Changing a nanobody against a Marinoscillum LVIVD repeat protein

The surface that this nanobody covered on its target, an LVIVD repeat-containing protein from Marinoscillum, was a patch of strands and loops where hydrophobic side chains lay among charged ones and exposed backbone. All structures and binding effects described here were computed, and none was measured in a laboratory.

Target sequence: MRVLISSLLMAGSLLIGCTDSFEPDFEQESVMGFKPIYADGDQQLALESARAIELAGKIYAYQNLLFVNEVGKGVHIFDNTDPKNPTNLRFLSIPGNNDVAIKKGVMYADSYNDLLALEVTQDTVLLLKRIESVMGFSEEYPFENNSYFECVDPEKGKVVGWERTELEKPKCYRP

Starting nanobody: EVQLVESGGGLVQAGGSLRLSCVASGITFSGHTTAWYRQPPGNERDWVATIKDGYKIYADSVKGRFTVSRDNAKNTLYLQMNSLEPEDTATYYCWDGESKIWGQGTLVTVSS

Structure prediction before any mutation:
Amino acid sequence: MRVLISSLLMAGSLLIGCTDSFEPDFEQESVMGFKPIYADGDQQLALESARAIELAGKIYAYQNLLFVNEVGKGVHIFDNTDPKNPTNLRFLSIPGNNDVAIKKGVMYADSYNDLLALEVTQDTVLLLKRIESVMGFSEEYPFENNSYFECVDPEKGKVVGWERTELEKPKCYRP
Amino acid sequence: EVQLVESGGGLVQAGGSLRLSCVASGITFSGHTTAWYRQPPGNERDWVATIKDGYKIYADSVKGRFTVSRDNAKNTLYLQMNSLEPEDTATYYCWDGESKIWGQGTLVTVSS
């Protein structure tokens, strides 16, 4: 595929080195890149029973609670009153969510490209306000330049996040 | 280049202990949410433990036996595994929640 040729300031290749940084190589059997995470089409904003973490994102600590992001899907809520034994209490389902913060008792959360203001009680969640199209999330390609990614399949739903993993013969690349 | 590299896996008898390490390069763990996952042979990946700053949470199946810790000066995430059981046999993966990258994994085999 490549090789050989040209400028050899590149990548420590032995005799035939050239830089791979300018042209993607789609013939690689395996390369680190990004895999899209798709929305659950039935997911709704709701306070649900506790469930196991599947793909943990950011943790946000507030008073005696920990909020652990389930990438693209909402937050697990833990009671952390005893830091040696935190207890999984509930799951707050927020479609397309990757971050939360709490200020003056109001939770602010992204949902795709929107910003939500939420009132969360022990039993319910209430949407106080939605400000549309204020976040910069891309559904078309990962945030990192010069990355391989598994091409988005529009039949699988909206992309709610990206997971870096080993890909087999990826066909997509973000310069 | 951003990489997470796990080490410390191997063969151990049931009841034994192992300590896994994950060294990051190209990113800094400080302030990040980082985690351990495991994939038993022929099964899906399971979450094991997550740490951010001093906050730690564990899967029920490992509570009391595993301890996650992190040394930010060494940019290294650790998993201390005690009282190992054959059901702990898996490839263990390091995960950084900010950059959303996986390590390549380290195999732990627990023999009865």
């Amino acid at each position: 595929m490549r090789v050989l040729i040209s400028s050899l300031l590149m990548a420590g290749s032995l005799l035939i080195g050239c830089t791979d940084s300018f042209e993607p190589d789609f013939e690689q059997e395996s390369v680190m890149g990004f895999k899209p995470i798709y929305a659950d089409g039935d997911q709704q904003l709701a306070l649900e029973s506790a469930r196991a973490i599947e793909l943990a994102g950011k943790i946000y600590a507030y008073q005696n609670l920990l909020f652990v992001n389930e990438v693209g899907k909402g937050v697990h809520i833990f009671d952390n009153t005893d830091p040696k034994n935190p207890t999984n209490l509930r799951f707050l389902s927020i479609p397309g969510n990757n971050d939360v913060a709490i200020k003056k008792g109001v939770m602010y959360a992204d949902s795709y490209n929107d910003l939500l203001a939420l009132e969360v009680t022990q039993d319910t969640v209430l949407l106080l306000k939605r400000i549309e199209s204020v976040m910069g999330f891309s559904e078309e390609y990962p945030f990192e330049n010069n990355s391989y990614f598994e091409c988005v399949d529009p039949e699988k739903g909206k992309v709610v996040g990206w997971e870096r993993t080993e890909l087999e013969k990826p066909k997509c690349y973000r310069p | 280049e951003v990489q997470l590299v796990e080490s410390g896996g191997g063969l151990v008898q049931a009841g034994g202990s192992l300590r896994l390490s994950c060294v990051a390069s190209g990113i800094t763990f400080s302030g990040h949410t980082t985690a351990w996952y495991r994939q038993p042979p022929g099964n899906e990946r399971d979450w094991v433990a997550t740490i951010k700053d001093g906050y730690k949470i564990y899967a029920d199946s490992v509570k009391g036996r595993f301890t996650v810790s992190r040394d930010n000066a060494k940019n290294t995430l650790y998993l201390q595994m005690n009282s190992l059981e054959p059901e702990d046999t898996a490839t263990y993966y390091c995960w950084d929640g900010e950059s959303k990258i996986w390590g390549q994994g380290t195999l732990v085999t627990v023999s009865s």

Residues were numbered sequentially along each chain, without an antibody scheme. In the starting model, the binder's framework residues Y37, W47 and W102 lay against the target loop from I53 to A56. CDR1 touched target G57 to I59, CDR2 covered a hydrophobic patch that included I59, L66 and F78, and CDR3 reached across to E163 and R164. This design was the first baseline, the running best from which each candidate was made and against which it was judged.

With T33→I + K52→M + W95→Y, one change in each CDR, predicted affinity was far lower. Binder T33 and K52 had hydrogen-bonded to the backbone of target I59, and binder W95 to that of A56 while resting against L55 and E163. The candidate could not be placed reliably. Isoleucine and methionine side chains cannot donate those bonds, a plausible cost, though no single change could be blamed.

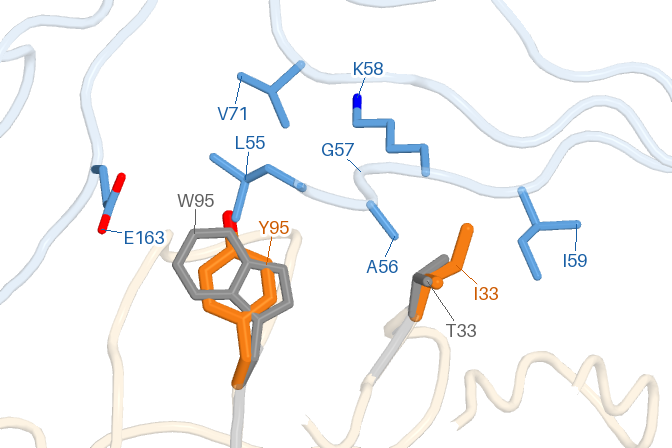
T33→I and W95→Y laid onto the baseline pose, with old side chains gray, new ones orange and target residues, including L55 to I59 and E163, blue. Here and below, any dashes link polar atoms that lie close in one sampled model; the discussion ignores those that don't recur across predictions.

K52→Q, in CDR2, was predicted to boost binding greatly. Like the lysine, the glutamine lay against target I59 and hydrogen-bonded to its backbone. Elsewhere, binder W95 gained contact with target A56 and binder S99 a backbone hydrogen bond to R164, while binder T33 lost its bond to I59. Removing a positive charge near target K58 may have helped, but the contacts alone did not explain so large a gain. This candidate became the baseline.

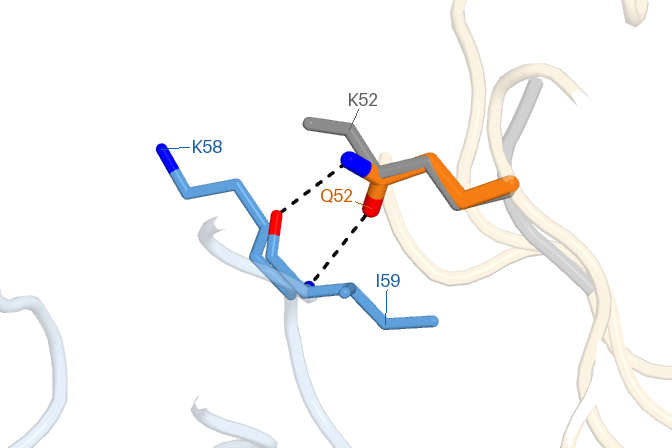
K52→Q beside target K58 and I59.

T50→I + Q52→Y + S99→G was predicted to be neutral and was not kept. In CDR2, T50 had only grazed target A56 and I59, whereas isoleucine settled against I53 and A56. The tyrosine touched target I59 without the hydrogen bond, and the CDR3 glycine lost serine's bond to target R164. Binder T33 gained bonds to the backbone of target G57 and I59, while binder Y37, I57 and K63 lost contacts with L55, V68 and P86, respectively. Gains and losses may have cancelled.

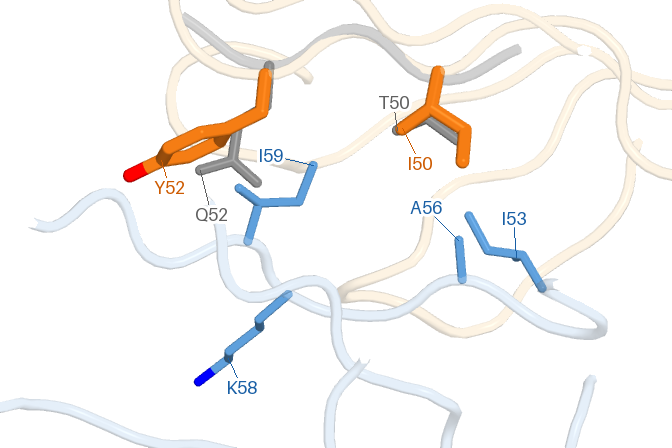
T50→I and Q52→Y with target I53, A56, K58 and I59.

K100→V left predicted affinity about the same. This CDR3 lysine had only brushed target W162 and R164. Valine leaned on target E163 instead, and binder W95 lost its packing against A56. The long, charged side chain apparently contributed little, but the baseline retained it.

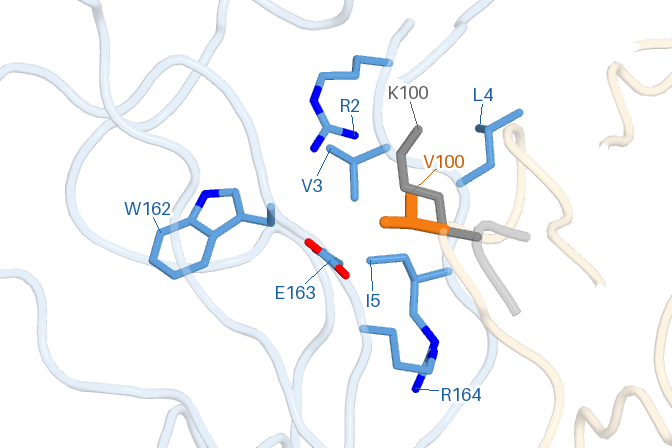
K100→V near target W162, E163 and R164.

The candidate carrying Y55→K + K56→Q + S99→R was far less likely to bind, by the model. In CDR2, Y55 had covered target A61 and L66, but lysine reached only A61. Binder position 56 lost its faint touch on target P86, and binder I57 also came off that proline. The new arginine kept the backbone bond to target R164 and formed a salt bridge with E144, but put its charge close to R164's own. Lost packing and repulsion may have outweighed the salt bridge.

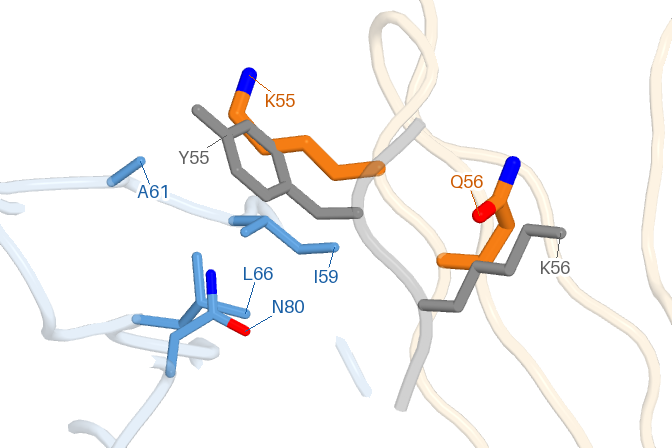
Y55→K and K56→Q with target I59, A61, L66 and N80.

Q52→N + I57→L + E98→W was predicted to be highly deleterious. Binder Q52 had bonded to target I59, binder I57 had nestled against V68, F78 and P86, and E98 in CDR3 had skimmed K58. No dependable pose emerged to show new contacts. Asparagine may have been too short, leucine wrongly branched or tryptophan too bulky, and these possibilities could not be separated.

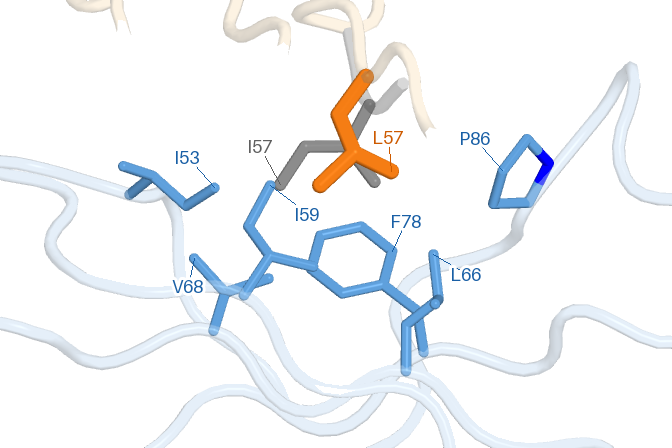
I57→L among target I53, I59, L66, V68, F78 and P86.

Predicted affinity for T50→Q + Y55→Q + I101→T was much lower. The changes put a longer side chain beside target A56 and I59, an amide in place of the ring on A61 and L66, and a small polar residue where CDR3's isoleucine had lain along R164. The model could not settle on a binding geometry, so the loss of nonpolar surface was only a possible cause.

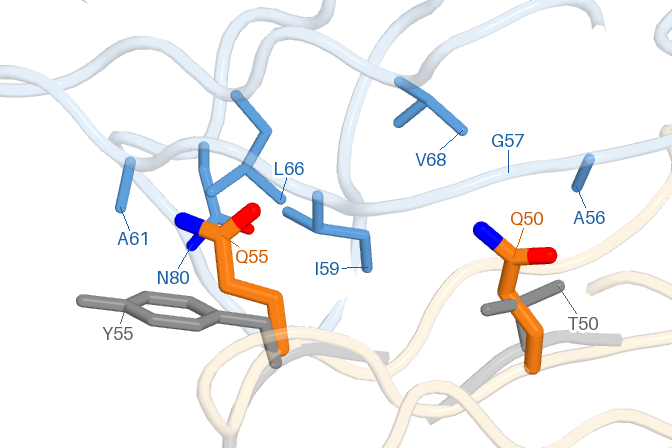
Y55→Q and T50→Q laid onto the baseline pose near target A56, I59, A61 and L66.

On its own, Q52→Y was predicted to be very harmful. Glutamine's amide had bonded to the backbone of target I59, whereas the tyrosine candidate had no trustworthy placement. The same change had been tolerated alongside T50→I + S99→G, which suggested that those companions had compensated, perhaps through the added packing on target I53 and A56 or the bonds gained by binder T33.

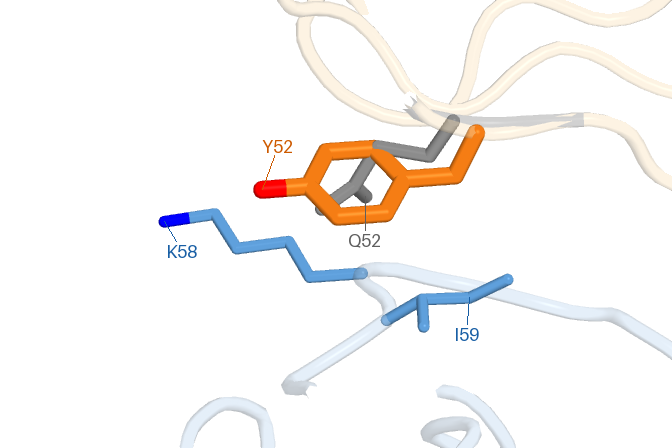
Q52→Y next to target K58 and I59.

Q52→W was predicted to diminish binding sharply. A rigid double ring replaced the flexible amide at target I59, and the resulting complex was too uncertain to read. Tryptophan can donate a hydrogen bond, but probably could not aim it at the backbone as glutamine had.

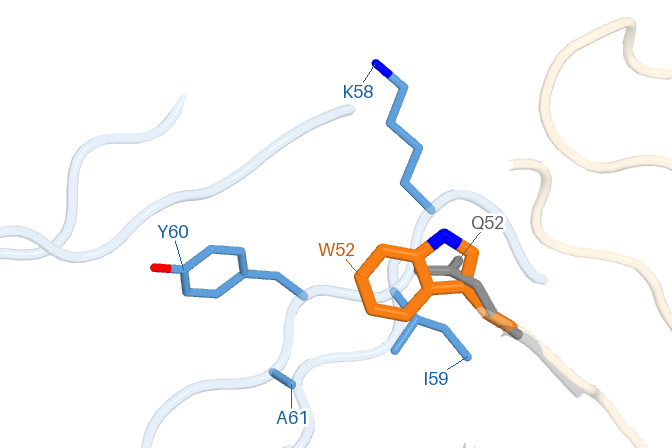
Q52→W with target K58, I59, Y60 and A61.

By the model, Q52→L + I57→F + E98→Y made the nanobody much less likely to bind. Leucine had no polar group for the backbone of target I59, phenylalanine brought a ring to the site that isoleucine had filled against V68, F78 and P86, and tyrosine removed a negative charge near K58. Each was a plausible liability, but there was no credible pose in which to check them.

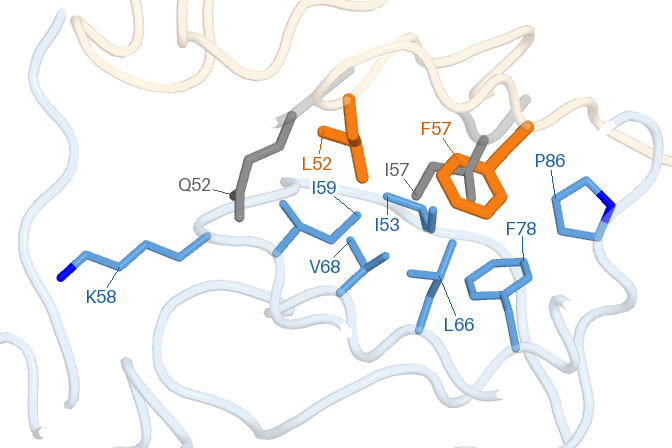
I57→F and Q52→L with target residues including I59, V68, F78 and P86.

The single change Y55→R gave lower predicted affinity. Arginine still lay against target A61 and L66, as tyrosine had, so the contact partners did not explain the drop. A likely reason was that a charged group suited this nonpolar patch poorly, consistent with the earlier candidates that carried lysine or glutamine here.

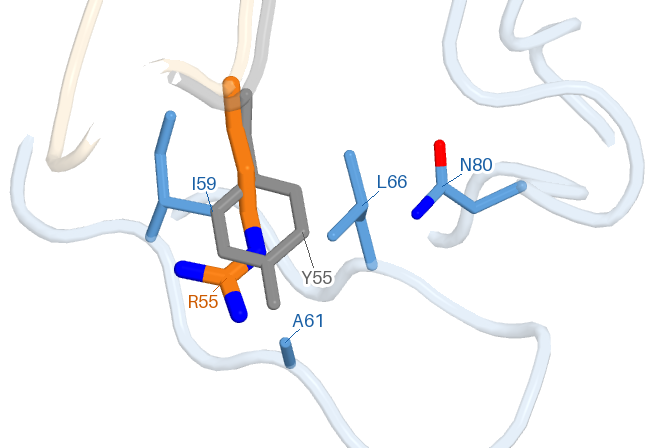
Y55→R beside target I59, A61, L66 and N80.

T33→S + G97→A + E98→D was predicted to be beneficial. In CDR1, threonine had rested on target K58, whereas serine hydrogen-bonded to the backbone of G57. In CDR3, alanine touched target G57 where glycine had made no lasting contact, and aspartate sat against K58 more fully than glutamate had. Binder Y37 gained packing and a hydrogen bond at target E54, and binder W95 traded packing on A56 for a bond to its backbone, while binder S99 and W102 lost bonds to R164. These small adjustments seemed to seat the target loop better, though none could be credited alone. All three entered the baseline.

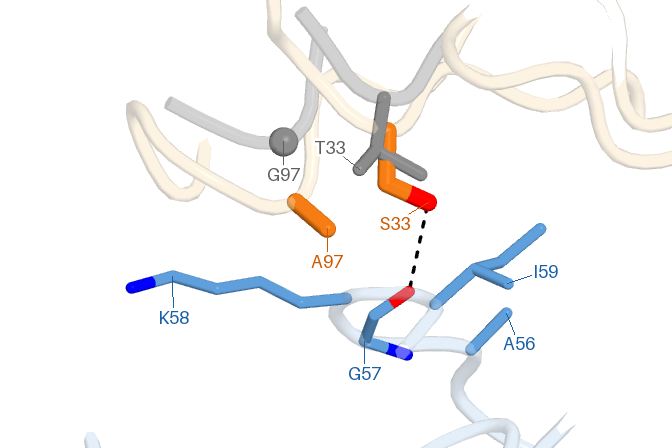
T33→S and G97→A along target A56 to I59.

Made on this new baseline, Q52→Y was predicted to be harmful. The ring still touched target I59, but glutamine's hydrogen bond to the backbone was gone. With no other contact altered, this was the clearest sign that the bond itself mattered.

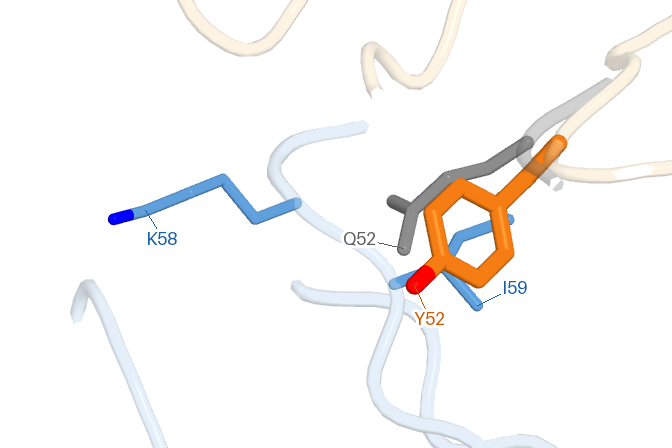
Q52→Y with target K58 and I59.

For H32→Y + Q52→Y + Y55→I, predicted affinity was far lower. Binder position 32, in CDR1, made no stable contact before or after. Position 52 again lost its bond to target I59, and isoleucine at 55 held target L66 but not A61. Binder S33, I57 and K63 lost contacts with target G57, V68 and P86, respectively, although binder K100 picked up V71. The tyrosine at 52 probably accounted for part of the drop.

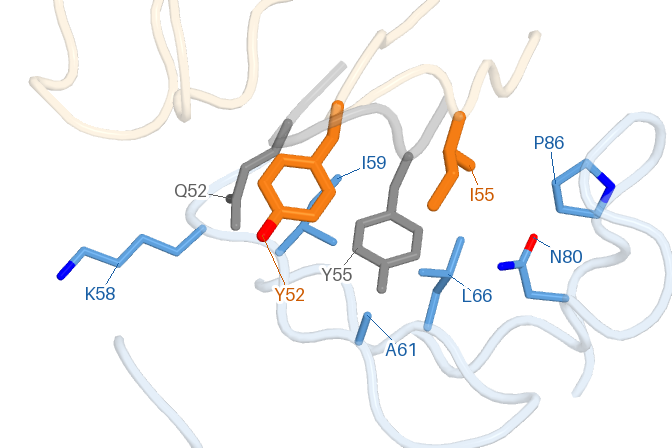
Y55→I and Q52→Y with target residues including I59, A61 and L66.

Y55→I alone was predicted to be harmless, with no clear gain, and the baseline kept its tyrosine. The ring had covered target A61 and L66, while isoleucine covered I59 and L66. Nonpolar contact therefore seemed to matter more here than aromaticity, and this change by itself could not explain the preceding candidate's result.

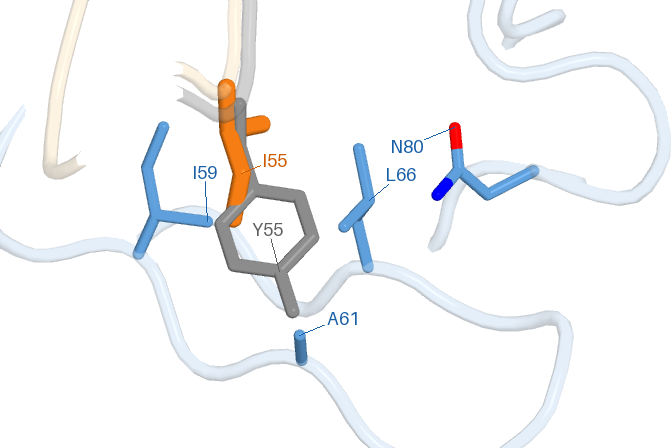
Y55→I near target I59, A61, L66 and N80.

The best design overall carried T33→S + K52→Q + G97→A + E98→D. Its interface was modelled with confidence, and its predicted affinity was far higher than that of the starting nanobody.

Final nanobody: EVQLVESGGGLVQAGGSLRLSCVASGITFSGHSTAWYRQPPGNERDWVATIQDGYKIYADSVKGRFTVSRDNAKNTLYLQMNSLEPEDTATYYCWDADSKIWGQGTLVTVSS

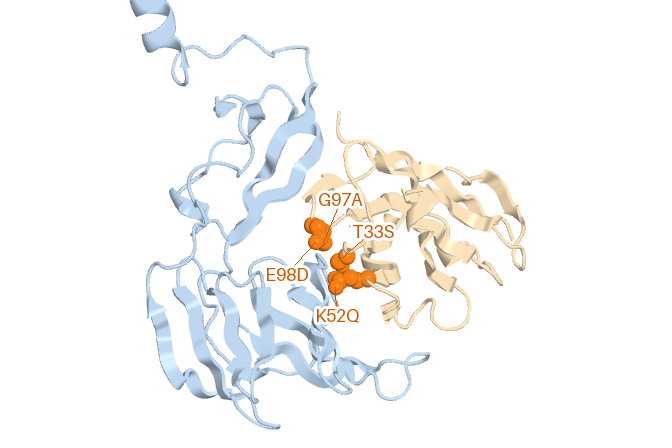
The whole final complex, with the target pale blue, the binder pale orange and the side chains that differ from the start as orange spheres.

The predictions favored a binder that hydrogen-bonded to the target's exposed backbone from E54 to I59, using binder S33, Y37, Q52 and W95. Glutamine was the best residue tried at 52, probably because it made that bond without a charge. Small side chains at binder 33, 97 and 98, namely serine, alanine and aspartate, were favored as a group beside target G57 and K58.

Around those bonds, the favored designs supplied hydrophobic cover: tyrosine or isoleucine at binder 55 over target L66, binder I57 against V68, F78 and P86, and framework W47 and W102 on I53 and L55. Binder K100 and I101 lay along target R164, and position 100 also accepted valine. The predictions argued against aromatic rings at binder 52 without compensating changes, and against positive charge at 52 or 55. Replacing binder I57, W95 or I101, or putting a ring at 98, was disfavored only in combination with other changes, so those warnings were less certain.